Designing a minibinder against a Caldilineaceae sulfotransferase

Target sulfotransferase: MMTRYAIFGLPRTGSSLLGTILAGQPSSVYDMEMLHPRRWRGWHRLPYRFLRLYPHPYLNYRERTTRRQGGRLYGFKLFPQHVRSPRRVLLELDRQGWRILHVQRRNLFDQVLSVLVARHTGRFNSAHTDALPHLHFDAAVVEREMERRRKRIPQIDEMLRGIEHIDVVYEEDLSDRSRWDALLARIGADWGMSFAPAQTAYQKTWQRPYSEIVVNYAELRLQFEAPHP

Starting minibinder: MKVYKDKELNALVIEEEDALFIAIPKKDKLFVFVSPDVKKEEAIEKGKKIAEKLGKIEEIKFKKNKELHFVVLKIKLKKGKKFQ

This is the structural model for those sequences.
């Protein structure tokens, strides 16, 4: 029997790492962010408008293909902005027996810096260059982005209200490689399946420390990264 | 096999065991989104049959996007109709 899962949450919460860990399992197929709008350009924009409303025909096709090829585990990553009605999509996934992993990260400052760095590097993503820029972010911009994300989190919780899911917390489950096997065991117990040990091939270099990329990192950290009890 | 229409986007959806087709008319064109395991000749043949219900075919273009695992036929119609 094949298990189907969706990784759901906000960007920059460790969802890519979680997807990579699951993708490395035996007989695992992982479609990443298949509903990301940047992948559906040009002629593909029209079919994508349909899939934003009704992704299940595509998911059904991928599930059938994976099962026919002997797949044991099939999944994809879903951000709320990928579909028109995230709660409706999540309710239908739940009704059809999909497993849902809610990935989250407690540190808002880290999340926001990741967003800002990604926007900047995407803006300069023409044929230059392996040199990392030294970035400066205004505290007001950081504050505004942190407030936007703070408001977004309860909306994500509401989308999941009454829907069975497993919470995955970056700081507790993903940031330290030594915790990956315990995470897989916890997921496996809930899903009624066994996972192979997390592979060392998932020992990826993390993004470079923000202190090497953001010239005013120390000032921003002092201002915005609150101590936790 | 499931065949159905979506009235909101005026789309025709064909779900087969090994294939998915999503056909969406817009102005004088029909865009047929085809799962990649369908052979090019079969995709074009089915796209033509769908398009002929809407109008006279002037041109068919085929484009593959390897990131999406789907391909798209763009079929230009001389006097296109919409799906009913």

All structures and binding effects described here were computed, and none was measured.

1. Introducing E17R, D18P, K63R and L68V into the binder sharply lowered its predicted affinity. Binder residues Glu17 and Asp18 had held target Arg64 and Arg68, while Lys63 and Leu68 had rested against target Trp43 and Trp40, respectively. Adding positive charge and removing a salt bridge near arginines may have hurt, but the mutant could not be placed reliably on the target, and no edit could be singled out.

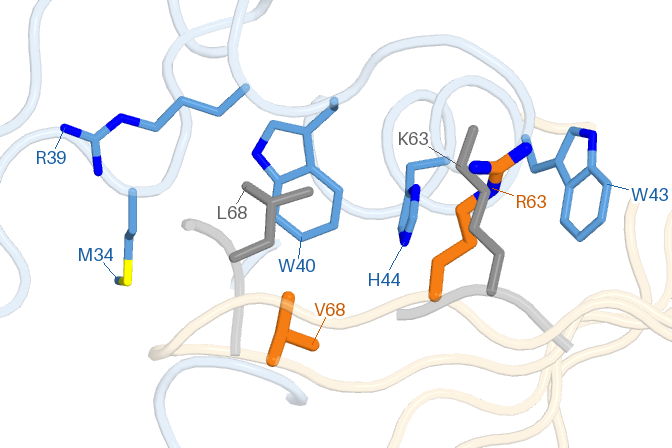
L68V and K63R laid onto the earlier pose near target Arg39, Trp40, Trp43 and His44, with old side chains gray, new ones orange and target residues blue. Throughout, dashed lines are the polar contacts of just the one model drawn; only those that persist from model to model count as bonds in the text.

2. I'd call V13A a big winner for predicted binding, and it became the running best. In the binder's second strand, alanine touched target Phe50 just as valine had. Binder Asp6 gained a hydrogen bond to target Tyr54, and Glu15 shifted from target Pro57 toward Asn60 and Arg64. The smaller side chain perhaps let the sheet settle more comfortably.

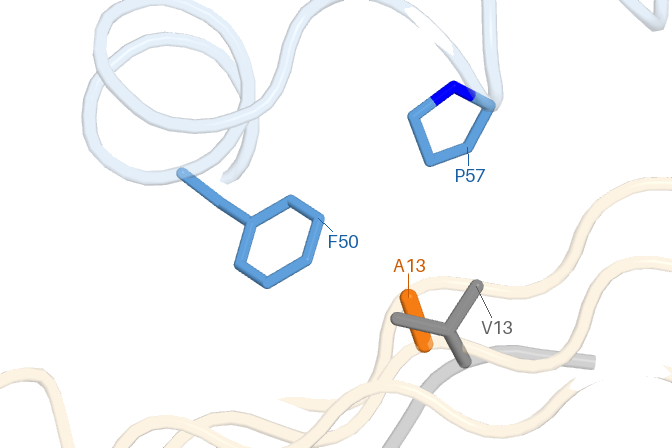
V13A beside target Phe50 and Pro57.

3. The mutant with L12F, D18N, K49E and N65P showed a gain in computed affinity, and all its edits were carried forward. Binder Asn18 replaced a salt bridge to target Arg68 with a hydrogen bond. Pro65, in a loop, made new contact with target Trp43 and His44, plausibly because proline stacks well on aromatic rings. Phe12 only grazed target Phe50, and Glu49 stayed off the interface. The credit could not be divided.

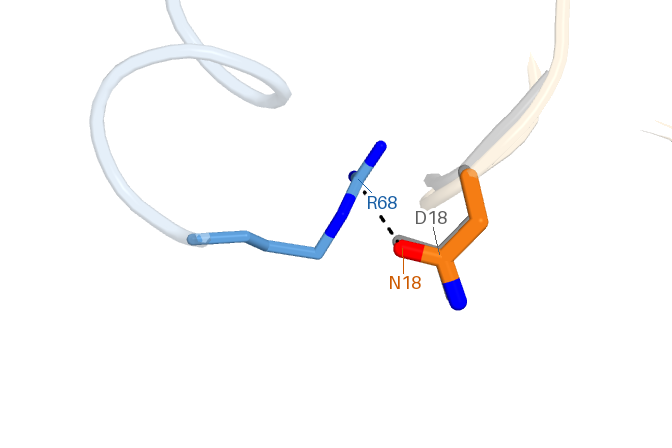
D18N beside target Arg68.

4. Introducing D28N left predicted affinity about level, and the running best stood. Neither side chain at this binder loop position made lasting contact with the target, so the charge probably mattered little.

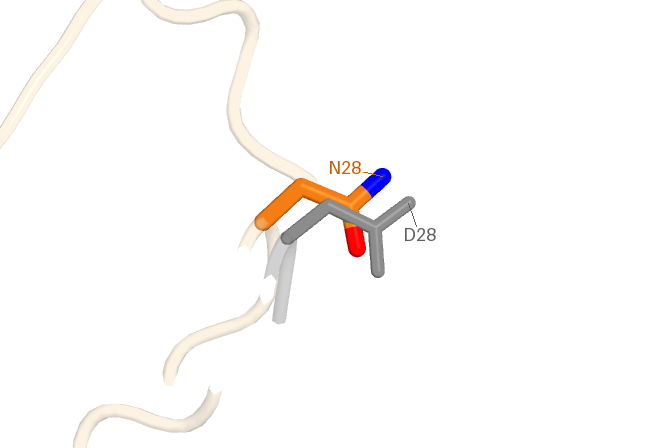
D28N, with no target residue near enough to draw.

5. I'd call L20I neutral for modelled binding, and it was not kept. In the binder's third strand, both isomers lay against target Pro57, Tyr58 and Tyr61. This ring-rich patch apparently accepted either hydrophobic shape.

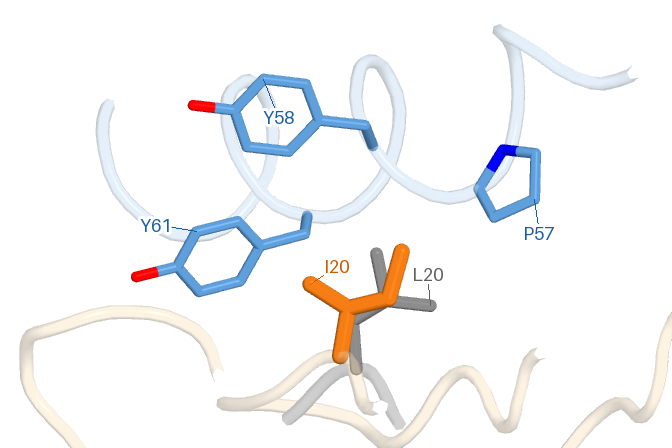
L20I against target Pro57, Tyr58 and Tyr61.

6. Mutant H69N gained predicted affinity and became the running best. The binder's loop histidine had touched target Arg39, Trp40 and His44 and hydrogen-bonded to the Arg39 backbone, whereas asparagine merely brushed target Tyr48 and Tyr58. Elsewhere, binder Lys5 gained a backbone hydrogen bond to target Tyr54, and Leu68 reached target His44. The edited residue's own contacts did not explain the improvement.

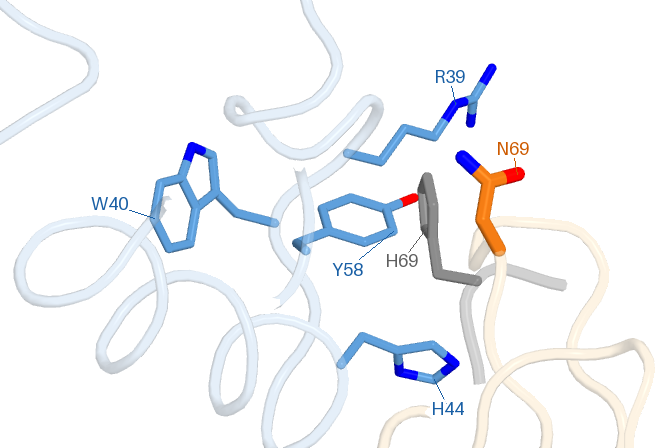
H69N among target Arg39, Trp40, His44 and Tyr58.

7. Introducing E15Q, N18W, F33V and V72F greatly weakened predicted binding, and the mutant was dropped. No trustworthy complex emerged. The edits removed the charge that paired binder Glu15 with target Arg64, put a bulky ring beside target Arg68, and resized two binder side chains that had touched target Trp43. Any of these could have contributed.

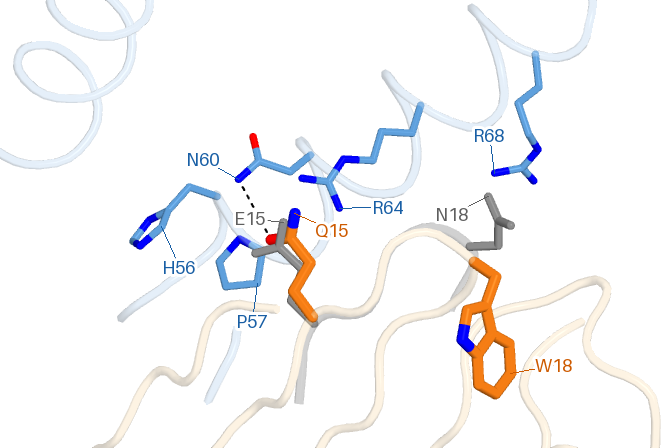
E15Q and N18W near target Asn60, Arg64 and Arg68.

8. I'd call F33Y a heavy loser for predicted binding, so it was discarded. Phe33, in the binder's fourth strand, had nestled against target Trp43, Leu46 and Pro47. Tyrosine hydrogen-bonded to the Trp43 backbone and reached His44, but left Leu46. One new hydrogen bond may not have repaid the cost of fitting a hydroxyl into this hydrophobic site.

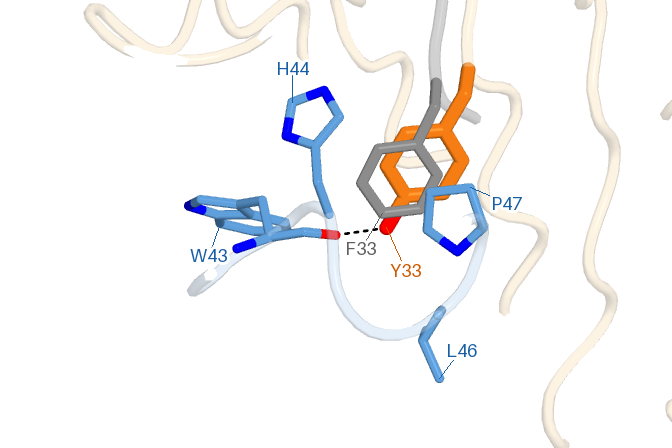
F33Y beside target Trp43, His44, Leu46 and Pro47.

9. Mutant F12L showed essentially no change in computed affinity, and the running best kept phenylalanine. Restoring the binder's original leucine removed a marginal contact with target Phe50. This suggested that L12F had contributed little to mutant 3.

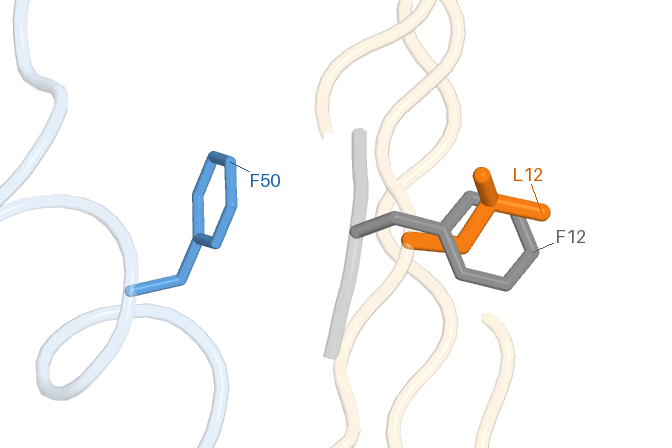
F12L near target Phe50.

10. Introducing I22M, F33Y, S35E and P65Y cut predicted affinity steeply, and none was kept. The binder shifted on the target. Its Met22 traded target Leu51 for Tyr54, Tyr33 moved to target Pro57, and Tyr65 lacked proline's contact with target Trp43. Binder Glu35 formed a salt bridge with target Arg64, to no net benefit. F33Y was a suspect, given mutant 8, though the others may have shared the blame.

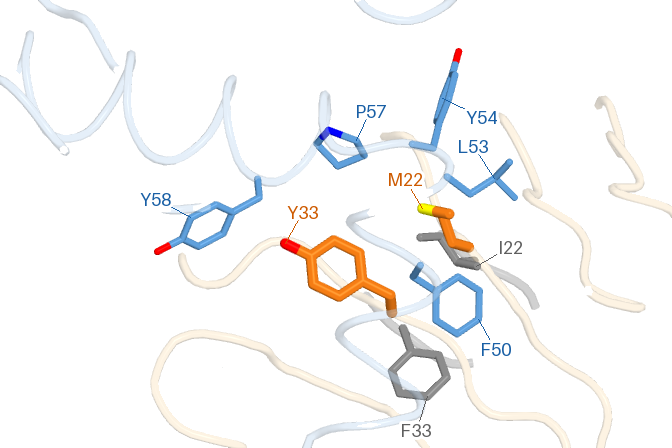
F33Y and I22M near target Phe50, Tyr54 and Pro57, with the old binder laid onto the new pose.

11. I'd call K66Q a loser for modelled binding, and it was set aside. The binder's loop lysine had only skimmed target Arg38, and glutamine made no stable contact. Nearby, binder Leu68 lost target Tyr48, but the contacts offered no clear explanation.

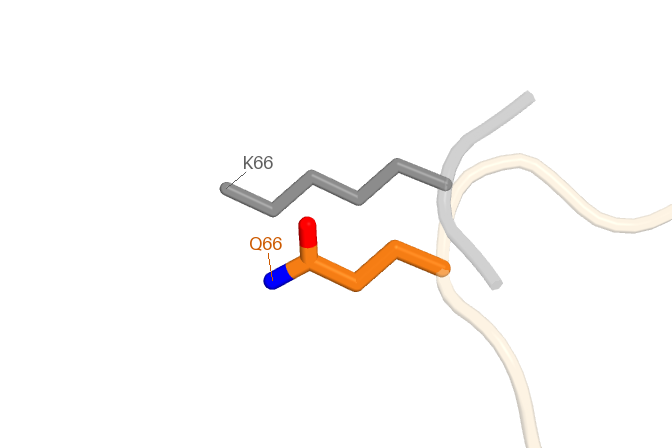
K66Q, with no target residue within drawing range.

12. Mutant D37A lost predicted affinity and was not retained. Asp37, in a binder loop, had hydrogen-bonded to target Tyr61, which alanine's methyl group could not do. The tyrosine hydroxyl probably benefited from a polar partner.

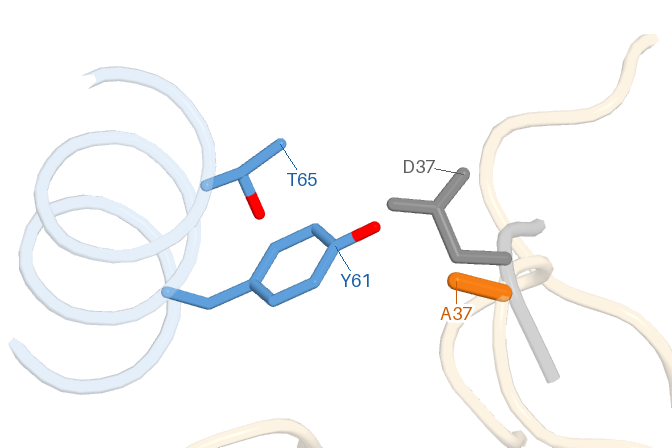
D37A near target Tyr61 and Thr65.

13. Introducing E15K lowered predicted affinity by a wide margin, so glutamate stayed. From the binder's second strand, Glu15 had touched target Pro57, hydrogen-bonded to Asn60 and formed a salt bridge with Arg64. Lysine kept only a contact with Asn60, and binder Glu16 lost its backbone hydrogen bond to Arg64. Reversing the charge likely turned attraction into repulsion.

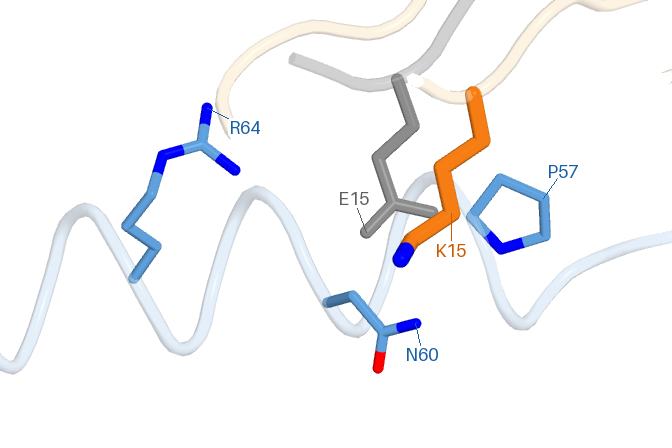
E15K beside target Pro57, Asn60 and Arg64.

14. I'd call E67I a loser for computed binding, and the running best was unchanged. The binder's loop glutamate had leaned on target Arg39. Isoleucine gave that up and made a backbone hydrogen bond to target His44, while binder Leu68 lost its own His44 contact. An acidic side chain may simply have suited this arginine-rich target loop better.

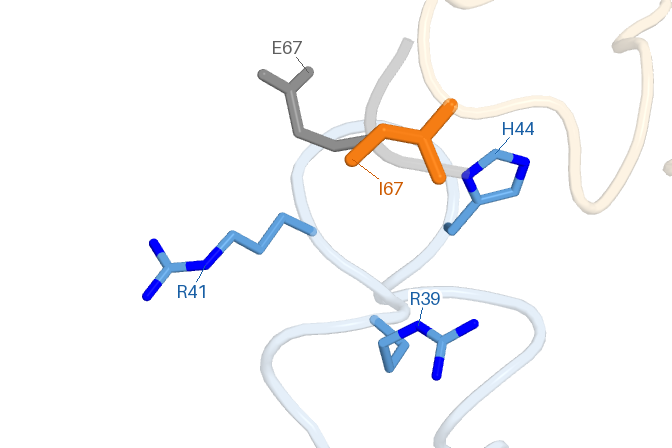
E67I near target Arg39, Arg41 and His44.

15. The mutant with A13R, I24R, F31Y and V72A suffered a large loss of predicted affinity and was rejected. The binder moved, and its Arg13 met target Tyr54 instead of Phe50. Binder Arg24 exchanged hydrophobic contact with target Leu46 for a like charge near target Arg49, while Tyr31 and Ala72 both lost target Trp43. Repulsion and poorer packing were plausible causes, but could not be separated.

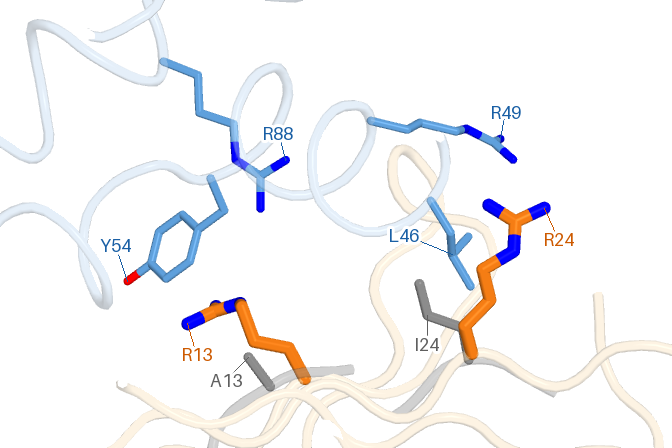
I24R and A13R near target Leu46, Arg49 and Tyr54, with the old binder laid onto the new pose.

16. Introducing F70L reduced modelled affinity, so phenylalanine remained. From a binder loop, its ring had spanned target Pro47, Leu51 and Tyr58. Leucine kept Pro47, touched Trp40 and made a backbone hydrogen bond to His44, but lost Leu51 and Tyr58. The broader ring presumably filled this site better.

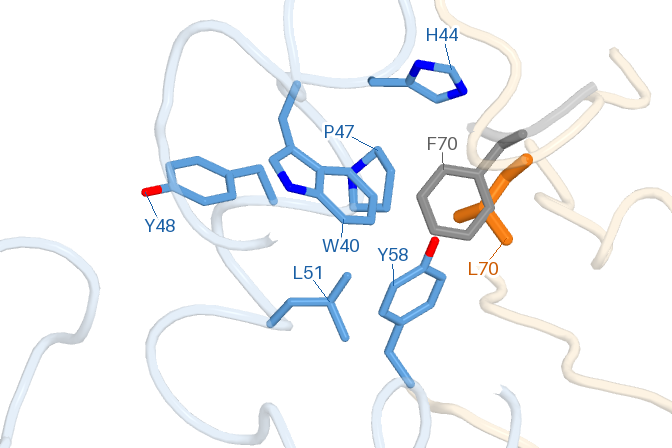
F70L among target Trp40, His44, Pro47, Leu51 and Tyr58.

17. I'd call the combination of L9F, I24Y, F33Y and S35F a loser for predicted binding, and it was not adopted. Binder Phe9 kept leucine's partners, Tyr24 hydrogen-bonded to the backbone of target Leu46 and Phe50, and Phe35 spread across target Trp40, Tyr58 and Tyr61. However, binder Tyr33 and Phe31 both lost target Trp43. The loss was milder than with F33Y alone, hinting that the other edits together partly compensated.

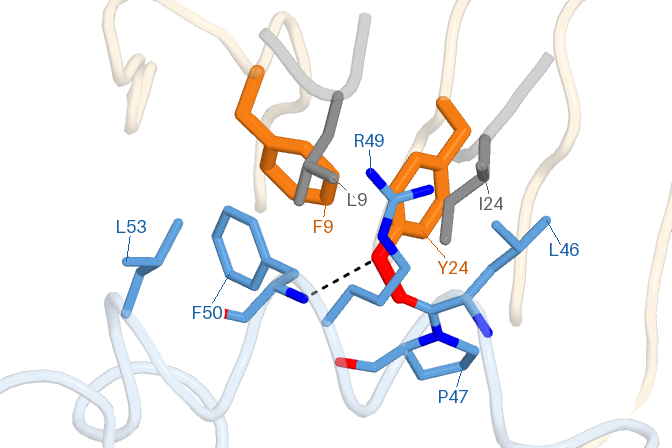
L9F and I24Y near target Leu46, Arg49, Phe50 and Leu53.

The overall best was mutant 6, which carried L12F, V13A, D18N, K49E, N65P and H69N. It had a confidently modelled interface and was predicted to bind far better than the starting design.

Final minibinder: MKVYKDKELNAFAIEEENALFIAIPKKDKLFVFVSPDVKKEEAIEKGKEIAEKLGKIEEIKFKKPKELNFVVLKIKLKKGKKFQ

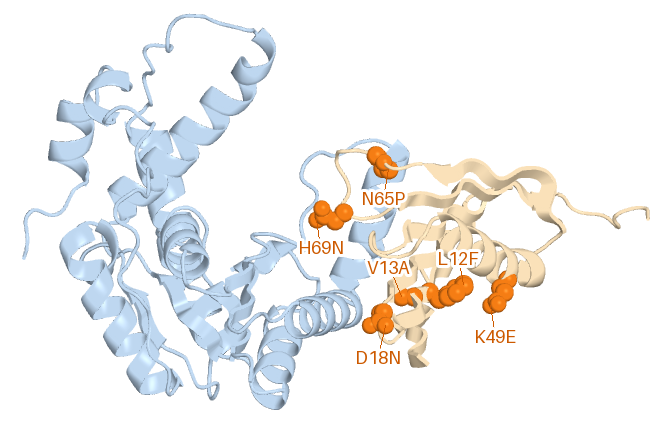
The final complex, with the target pale blue, the binder pale orange and side chains that differ from the start as orange spheres.

Against this target, the predictions favored a hydrophobic binder face over the helical surface around Trp43, Leu46, Pro47, Phe50 and Tyr58. On the binder, that meant a small alanine at 13, phenylalanine at 33 and 70, and leucine or isoleucine at 20. Leu9, Ile22, Ile24, Phe31, Pro65 and Val72 completed the face, although none was tested alone.

Around that face, the predictions favored polar binder residues: Glu15 for target Asn60 and Arg64, Asp37 for target Tyr61, and Glu67 beside target Arg39. Binder Asn18 paired with target Arg68, and Lys66 and Asn69 were preferred for less evident reasons. The predictions argued against positive charge at binder position 15, a hydroxyl on the ring at 33, and trimming the side chains at 37 or 70. An added hydrogen bond or salt bridge did not by itself signal stronger predicted binding.